# Mutating a nanobody against a PRD domain-containing protein

Target, a PRD domain-containing protein from Lacticaseibacillus paracasei: MRLVDQYLVRTVGERDSEMFLIHLSVALERSHKQEPVDALPDNLWAEVTADPAYQKALSIWQHVAASRPVEFSDFETRYIIMHLVNILRRG

Starting nanobody, numbered sequentially along the chain: QVQLVETGGGLVQAGGSLRLSCAASGRTFSLYAMAWFRQAPGTEREFVALILSSGRTNYADSVKGRFVISRDNDKNMAYLQMNSLKSEDTAIYYCGAGYSRDELFLLDRYDYYYWGQGTQVTVSS

Folding the sequences together gives this model.
């Protein structure tokens, strides 16, 4: 995660990157424990994908995911992208 | 998508009460957790109270027993009843709408997608 930390800090700032990494750590623990991941409600996901920040959030996630040892389910990935959109919406 | 507008702020004497309202637009209000945060000059925005879509609530220790959060999904409204107000309650109060699978994340402002402009509450001695 250290290389990912540097990229995230430059891209979204130190505080937002810290909060994102906390969410990511919880998602990794879920994956490690093989816990089921509830689907993000379809109409909330529709709001995420319609946000002007969605494409930048995808780009950030693709960069972060390229260095990851664990694949997330589609359901978990949607929550991760939602968190990135939220961060980017704020500034 | 979602717009939030706070009303009900003002000047009140210590020991008095105010009721804040948060009007939301959009069809997804019932899916969001609703929260109130506040910010005094020179401080960070701090958690006050939240109400989940289920109706479950959580409060900051500093306001427990004095503040009551509620929501009306049919009217797209959230409310904060503030009783026994103290001078340290003086702040700008912000309504937020957020979503998280883990309630503890909703104590932090980073999981709130939409915010209102804020309403000033001033408690005089």
């Amino acid at each position: 995660m250290r290389l990912v930390d540097q990229y995230l800090v430059r891209t979204v700032g130190e505080r937002d990157s810290e909060m994102f990494l906390i969410h990511l750590s919880v998602a990794l623990e879920r994956s490690h424990k093989q816990e089921p991941v509830d689907a993000l409600p379809d109409n909330l996901w529709a709001e995420v994908t319609a946000d002007p920040a969605y494409q930048k959030a995808l780009s950030i996630w693709q960069h972060v995911a390229a260095s990851r040892p664990v694949e997330f389910s589609d359901f978990e990935t949607r929550y991760i992208i939602m968190h990135l959109v939220n961060i980017l919406r704020r500034g | 998508q979602v717009q939030l507008v706070e009303t009900g702020g003002g000047l009140v004497q210590a020991g008095g009460s105010l009721r804040l309202s948060c009007a939301a637009s959009g069809r997804t209000f019932s899916l969001y957790a609703m929260a109130w945060f506040r910010q005094a000059p020179g401080t960070e925005r701090e958690f006050v109270a939240l109400i989940l879509s289920s109706g479950r609530t959580n409060y900051a220790d500093s306001v427990k027993g004095r503040f009551v959060i509620s929501r009306d999904n049919d009217k797209n409204m959230a409310y904060l009843q503030m009783n026994s107000l103290k001078s340290e309650d003086t702040a700008i109060y912000y309504c937020g709408a957020g979503y998280s699978r883990d309630e503890l994340f909703l104590l932090d402002r980073y999981d709130y997608y939409y915010w209102g402009q804020g309403t000033q509450v001033t408690v005089s001695s």

All structures and binding effects here are computed, not measured.

## D108M and Y113L

Relative to the starting design, D108M with Y113L is predicted to weaken the interaction. Both positions lie in the binder's CDR3 loop. Asp108 rests against target Met19, whereas Met108 finds no lasting partner. Leu113 keeps the tyrosine's backbone hydrogen bond to target Arg89 but loses its packing against Met82 and Arg89. Either loss could matter, and both mutations are dropped.

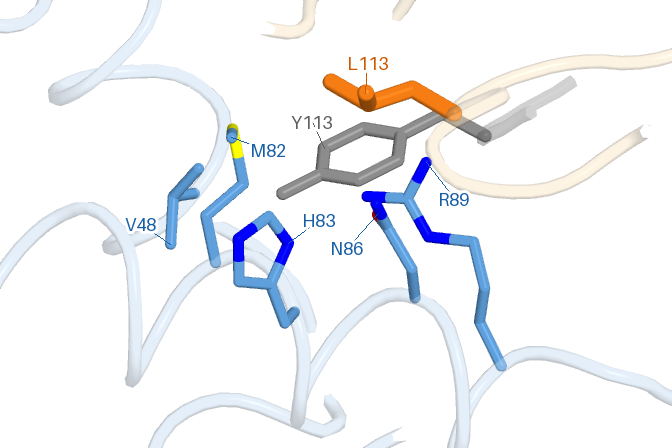
Y113L near target Met82, Asn86 and Arg89, with the old side chain gray, the new one orange and target residues blue. Here and below, any dashes link polar atoms that lie close in one sampled model; some don't hold up in repeat predictions, and the text doesn't count them.

## R101P

R101P is likely beneficial for binding, compared with the starting design. In CDR3, Arg101 forms a salt bridge with target Glu76 but also sits near the positive Arg30. Proline gives up the bridge, stays against target Tyr79 and adds Val37. Relief of charge repulsion, and perhaps a stiffer loop, may outweigh the lost bridge. Pro101 is carried forward.

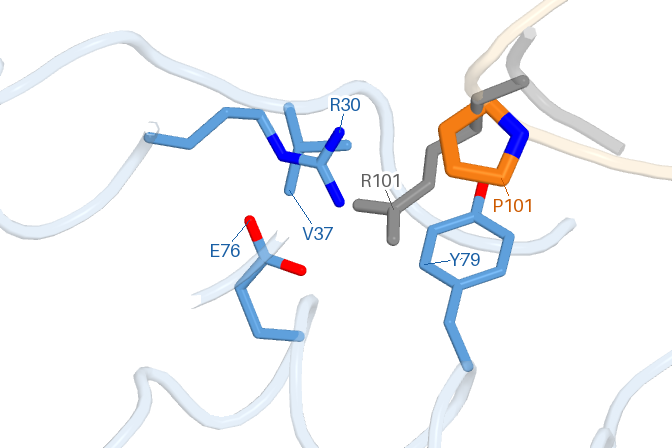
R101P with target Arg30, Val37, Glu76 and Tyr79.

## Y32K, S100T, R109Y and Y113W

According to the prediction, Y32K, S100T, R109Y and Y113W together make the binder better at holding the target than the best design so far. Trp113 retains the tyrosine's contacts with target Val48, Met82, Val85, Asn86 and Arg89, while its larger ring reaches Leu44 and hydrogen-bonds to Glu47. Tyr109 lies against target Arg90, where Arg109 faced a like charge.

In CDR1, Lys32 gives up the tyrosine's contacts with target Leu44 and Glu47, and in CDR3, Thr100 only grazes target Tyr79. Credit cannot be divided from this mutant, and all four mutations are kept.

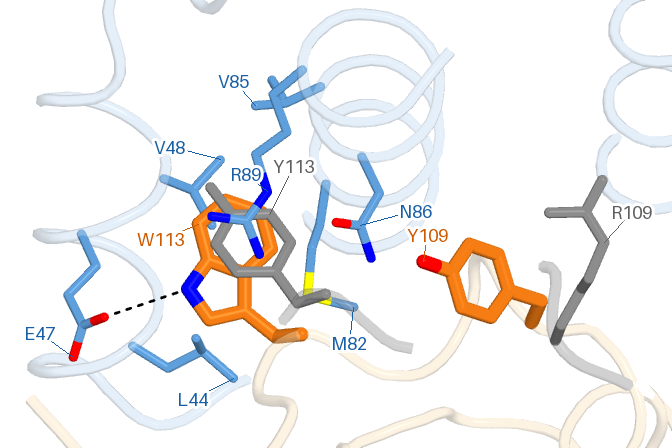
Y113W and R109Y, with target Leu44, Glu47, Met82, Asn86 and Arg89.

## Y109F and Y112L

Modeling suggests that Y109F with Y112L greatly loosens binding versus the best design so far. Tyr109 leans on target Arg90, and Tyr112 bonds through its backbone to target Asn86. The mutant has no reliable bound arrangement, and the old contacts do not explain so large a loss. Both tyrosines stay.

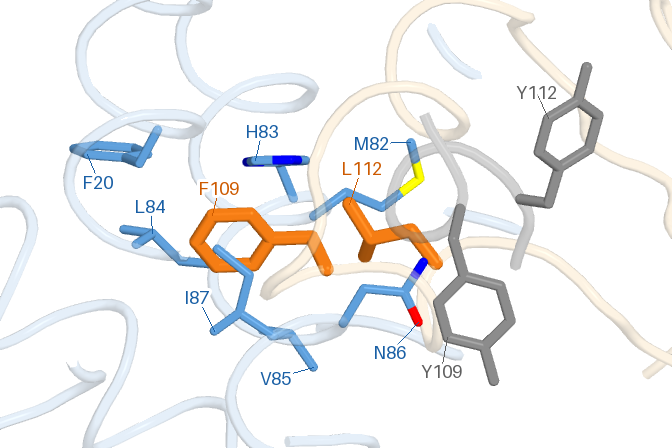
Y109F and Y112L laid onto the earlier design's pose, with target Phe20, His83, Asn86 and Ile87.

## W113F

With W113F, predicted binding suffers against the best design so far. Phenylalanine still meets target Leu44, Glu47, Val48 and Arg89, but no longer Met82, Val85 or Asn86. It also lacks the ring NH that lets tryptophan hydrogen-bond to Glu47. This single mutation suggests that ring size, the hydrogen bond or both matter, and Trp113 remains.

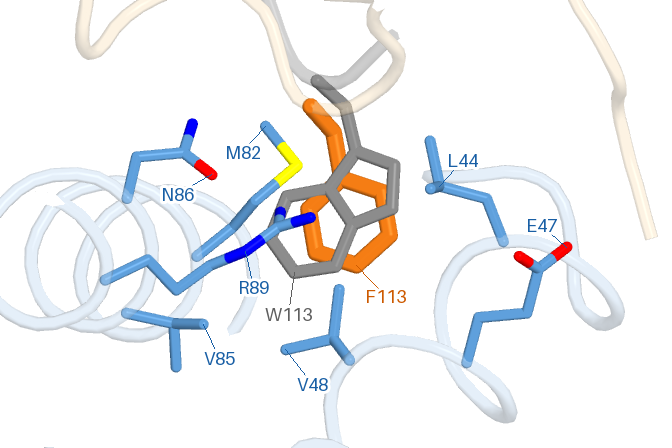
W113F among target Leu44, Glu47, Val48, Met82 and Arg89.

## W113L

Relative to the best design so far, W113L makes the predicted interaction much weaker. No trustworthy complex emerges. Leucine is hydrophobic, but probably too small to span the helical target surface that tryptophan covers, including Leu44, Val48, Met82 and Val85. The mutation is discarded.

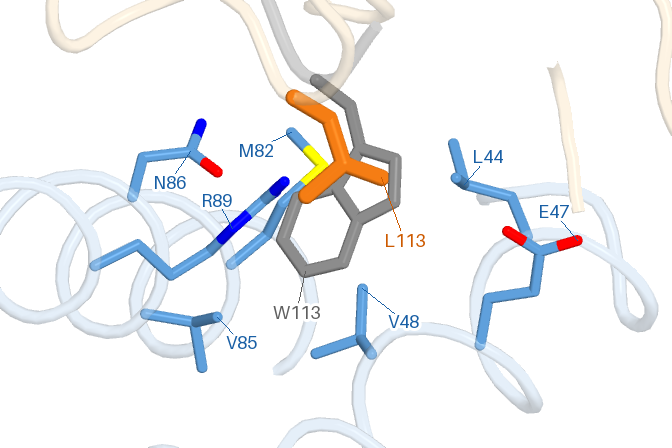
W113L with target Leu44, Val48, Met82 and Val85.

## Y114D

Y114D is expected to be detrimental to binding, relative to the best design so far. Tyr114, in CDR3, lies against target Leu44 and Glu47 and hydrogen-bonds to the latter. Aspartate trades these contacts for a salt bridge with target Arg89, while the binder's CDR1 contacts shift from Phe29 to Thr28. The new charge pair apparently cannot replace the ring, so Tyr114 stays.

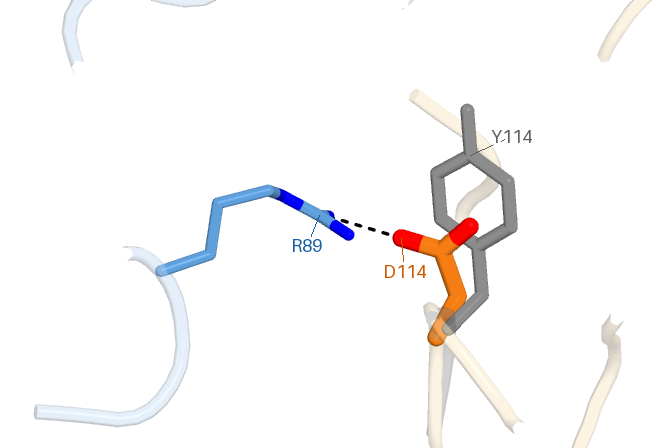
Y114D beside target Arg89, with the old binder laid onto the new pose.

## Y99I, Y110E, Y112N and W113H

The prediction is that Y99I, Y110E, Y112N and W113H leave the binder far worse at holding the target than the best design so far. In CDR3, Tyr99 covers target Leu40, Pro41 and Leu44, while Tyr110 meets target Asp16, Asn86 and Ile87. The mutant's placement is too uncertain to give new contacts. Shrinking Trp113 might suffice to explain the loss, but no mutation is isolated and none is kept.

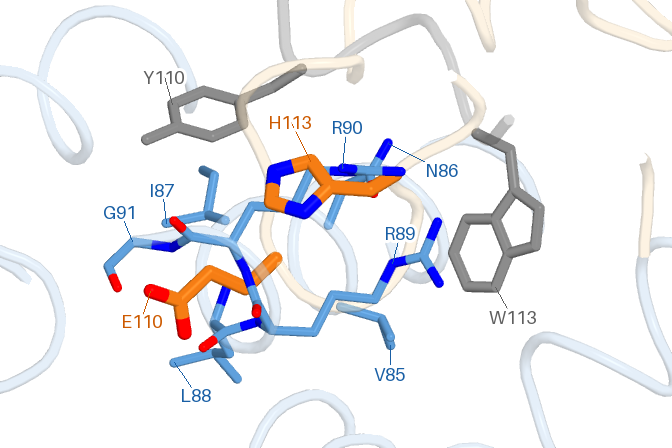
W113H and Y110E laid onto the earlier design's pose, with target Val85, Asn86, Ile87, Arg89 and Arg90.

## W113I

Versus the best design so far, W113I is modeled to loosen binding greatly, leaving no dependable pose. Like leucine, isoleucine offers neither a broad flat face nor a side-chain donor for target Glu47. Hydrophobicity alone seems insufficient here, and tryptophan is retained.

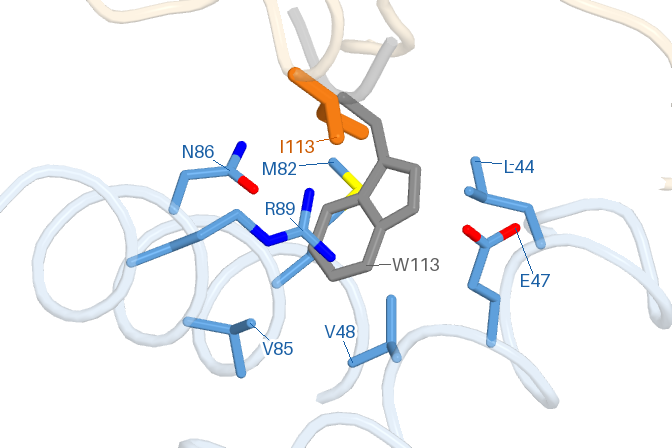
W113I with target Leu44, Glu47, Val48 and Met82.

## D108W, Y109Q, Y112Q and W113Q

With D108W, Y109Q, Y112Q and W113Q, computed binding falls far below that of the best design so far. Asp108, which touches target Met19 and His23 and hydrogen-bonds to His83, becomes bulky, while three aromatic side chains become flexible polar ones. No credible complex is found. Losing Trp113 is a plausible contributor, and the whole set is dropped.

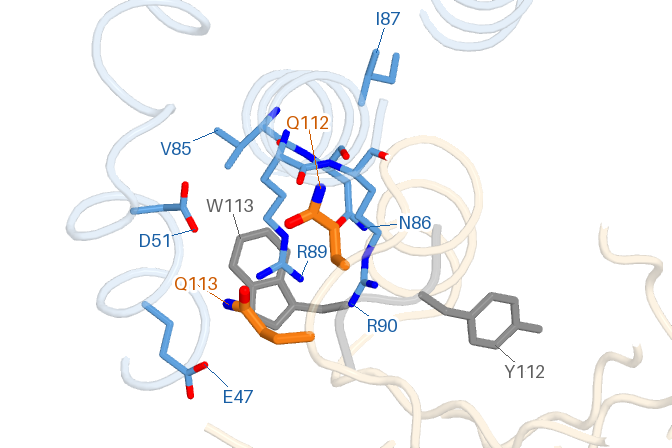
W113Q and Y112Q laid onto the earlier design's pose, with target Glu47, Val85, Asn86 and Arg89.

## L104G and Y110L

Relative to the best design so far, L104G with Y110L makes the predicted interaction much stronger. Tyr110 lies against target Asp16, Asn86 and Ile87. Leu110 instead nestles among target Met19, Phe20, His23, His83 and Ile87, a largely hydrophobic site that should suit it, and keeps the backbone bond to Asn86.

CDR3 position 104 has no stable target contact before or after, but glycine may let the loop settle differently. Binder Thr100 and Pro101 gain backbone hydrogen bonds to target Tyr79 and Asp38, respectively. Both mutations are carried forward, with their separate effects unknown.

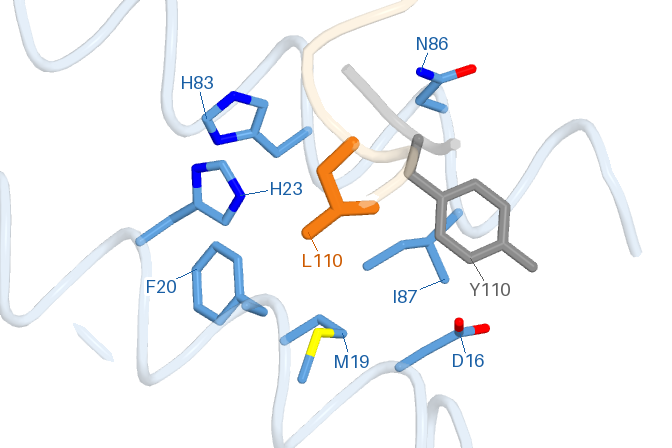
Y110L among target Met19, Phe20, His23, His83 and Ile87.

## P101L, D108S, D111E and Y112N

Together, P101L, D108S, D111E and Y112N are likely very detrimental to binding, compared with the best design so far. The original residues all make hydrogen bonds to the target: Pro101 to Asp38, Asp108 to His23, Asp111 to His83 and Tyr112 to Asn86. The mutations may disturb this CDR3 network, but without a reliable pose the cause stays open. None is adopted.

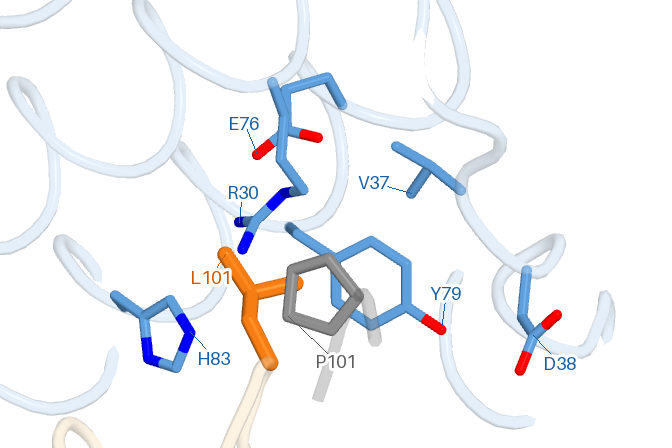
P101L with target Arg30, Val37, Asp38 and Tyr79.

## Y99F and D111F

According to the prediction, Y99F with D111F holds the target about as well as the best design so far. Phe99 preserves the contacts with target Leu40, Pro41 and Leu44, suggesting that the hydroxyl is dispensable. Phe111 exchanges the hydrogen bond to target His83 for packing against His23 and His83. Gains and losses may cancel, and the pair is not kept.

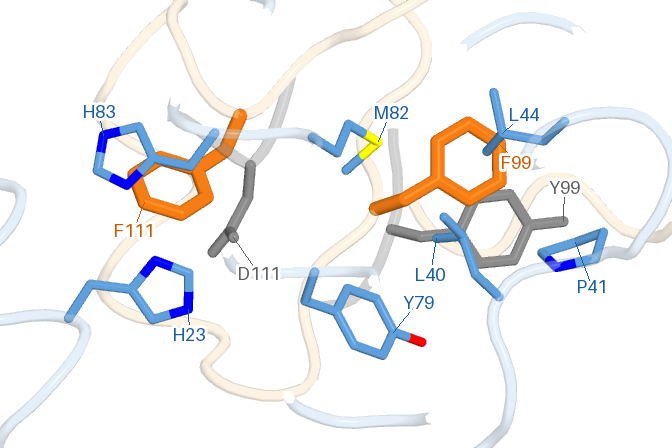
Y99F and D111F with target His23, Leu40, Pro41, Leu44 and His83.

## L110D and D111Y

The modeled complex suggests that L110D with D111Y loosens binding versus the best design so far. Asp110 gains a salt bridge with target Arg90, but approaches the negative Asp16 and loses Met19, Phe20 and both histidines. Tyr111 touches and hydrogen-bonds to target His23 and His83. Emptying the hydrophobic site is the likelier cost, though it is not isolated. Both mutations are dropped.

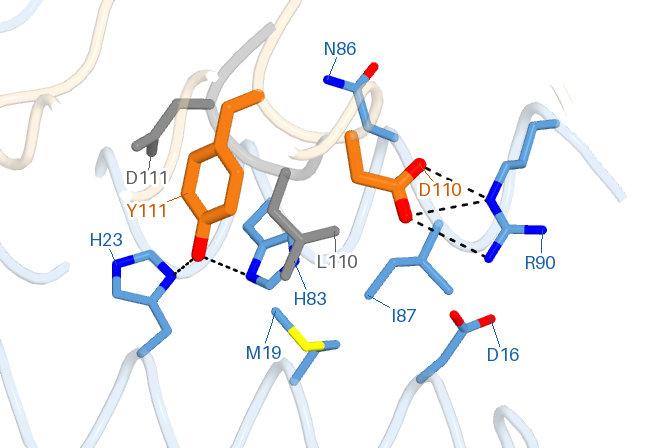
L110D and D111Y with target Asp16, Met19, His23, His83 and Arg90.

## W113L with Gly104 and Leu110 present

With W113L, predicted binding suffers greatly against the best design so far. This time a pose is available. Leucine reaches only target Leu44 and Arg89, keeping the backbone bond to Arg89 but losing Glu47, Val48, Met82, Val85 and Asn86. This supports the need for a broad side chain, and Trp113 stays.

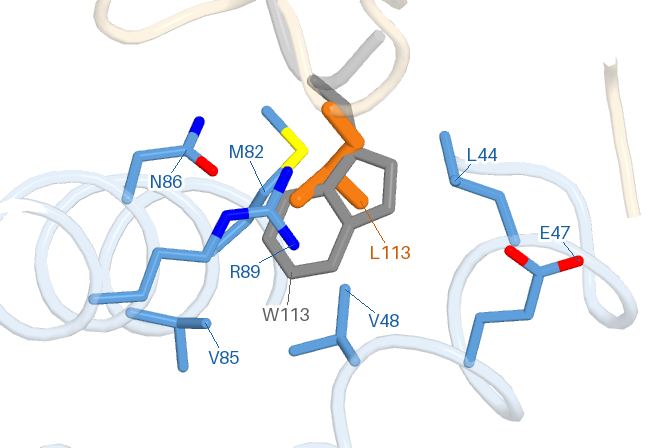
W113L with target Leu44, Glu47, Val48, Met82 and Arg89.

## D108P and L110F

Relative to the best design so far, D108P with L110F leaves the predicted interaction about equally strong. Pro108 stays against target Met19 and His23, losing the hydrogen bond to His23, which binder Asp111 picks up. Phe110 occupies the same site as leucine and also brushes target Asn86. The site seems to accept either hydrophobic shape, but the pair is not adopted.

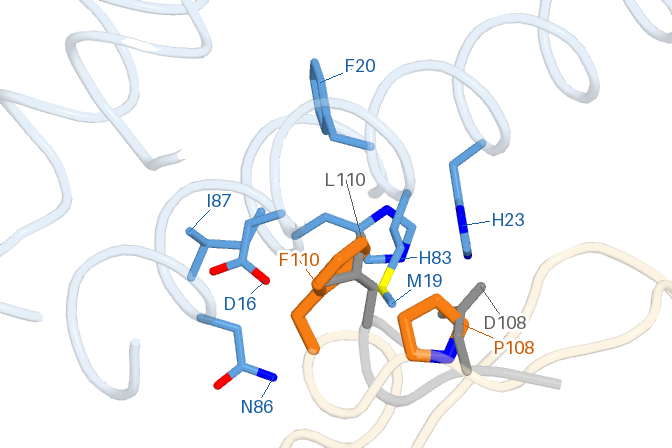
L110F and D108P with target Met19, Phe20, His23, His83 and Ile87.

## W113F and Y114W

W113F with Y114W is likely detrimental to binding, relative to the best design so far. Trp114 reproduces the tyrosine's contacts with target Leu44 and Glu47. Phe113 keeps most of the tryptophan's packing but loses target Asn86 and the hydrogen bond to Glu47. Since W113F alone also lowered predicted binding, it is the likelier cause. Neither is kept.

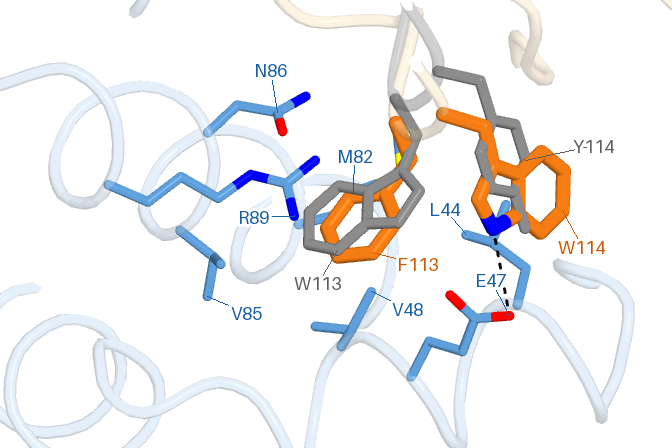
W113F and Y114W with target Leu44, Glu47, Met82 and Asn86.

## Y114H

According to the prediction, Y114H makes the binder worse at holding the target than the best design so far. Histidine preserves the hydrogen bond to target Glu47 but loses the packing against Leu44 and Glu47. As with aspartate, a polar contact alone seems not to replace the larger ring, so Tyr114 remains.

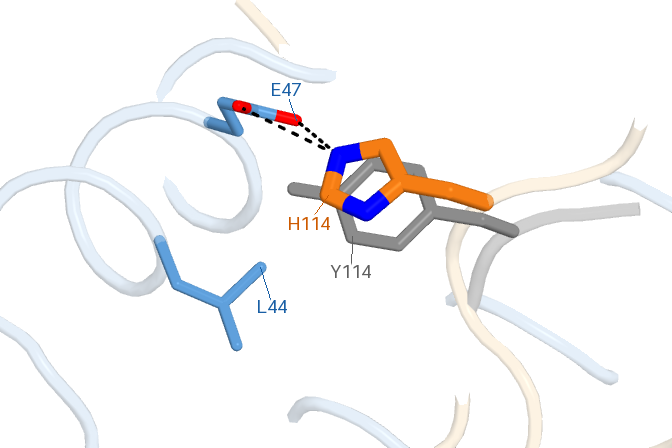
Y114H beside target Leu44 and Glu47.

## The resulting design

The best design overall carries Y32K, S100T, R101P, L104G, R109Y, Y110L and Y113W. Its interface is modeled with confidence, and it is predicted to bind far better than the start.

Final sequence: QVQLVETGGGLVQAGGSLRLSCAASGRTFSLKAMAWFRQAPGTEREFVALILSSGRTNYADSVKGRFVISRDNDKNMAYLQMNSLKSEDTAIYYCGAGYTPDEGFLLDYLDYWYWGQGTQVTVSS

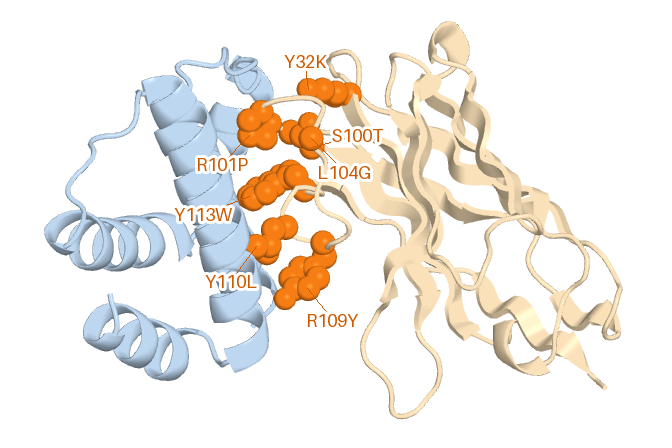
The whole final complex, with the target pale blue, the binder pale orange and side chains that differ from the start as orange spheres.

## What this target wants from a binder

The predictions favor an interface carried mainly by CDR3, with the clearest preference for tryptophan at binder position 113. It spans target Leu44, Val48, Met82, Val85 and Arg89 and hydrogen-bonds to Glu47. Beside it, position 114 favors a large aromatic ring that both covers Leu44 and bonds to Glu47.

With less certainty, because they changed alongside other positions, binder position 110 favors leucine or phenylalanine against target Met19, Phe20 and Ile87, and position 99 accepts tyrosine or phenylalanine over target Leu40 and Pro41. Proline is preferred to arginine at 101, near target Arg30. Gly104, Tyr109 and Tyr112 are worth retaining, though none is tested alone.

The predictions argue against smaller side chains at 113 or 114, against acidic ones at 110, and against giving up broad packing to gain a salt bridge.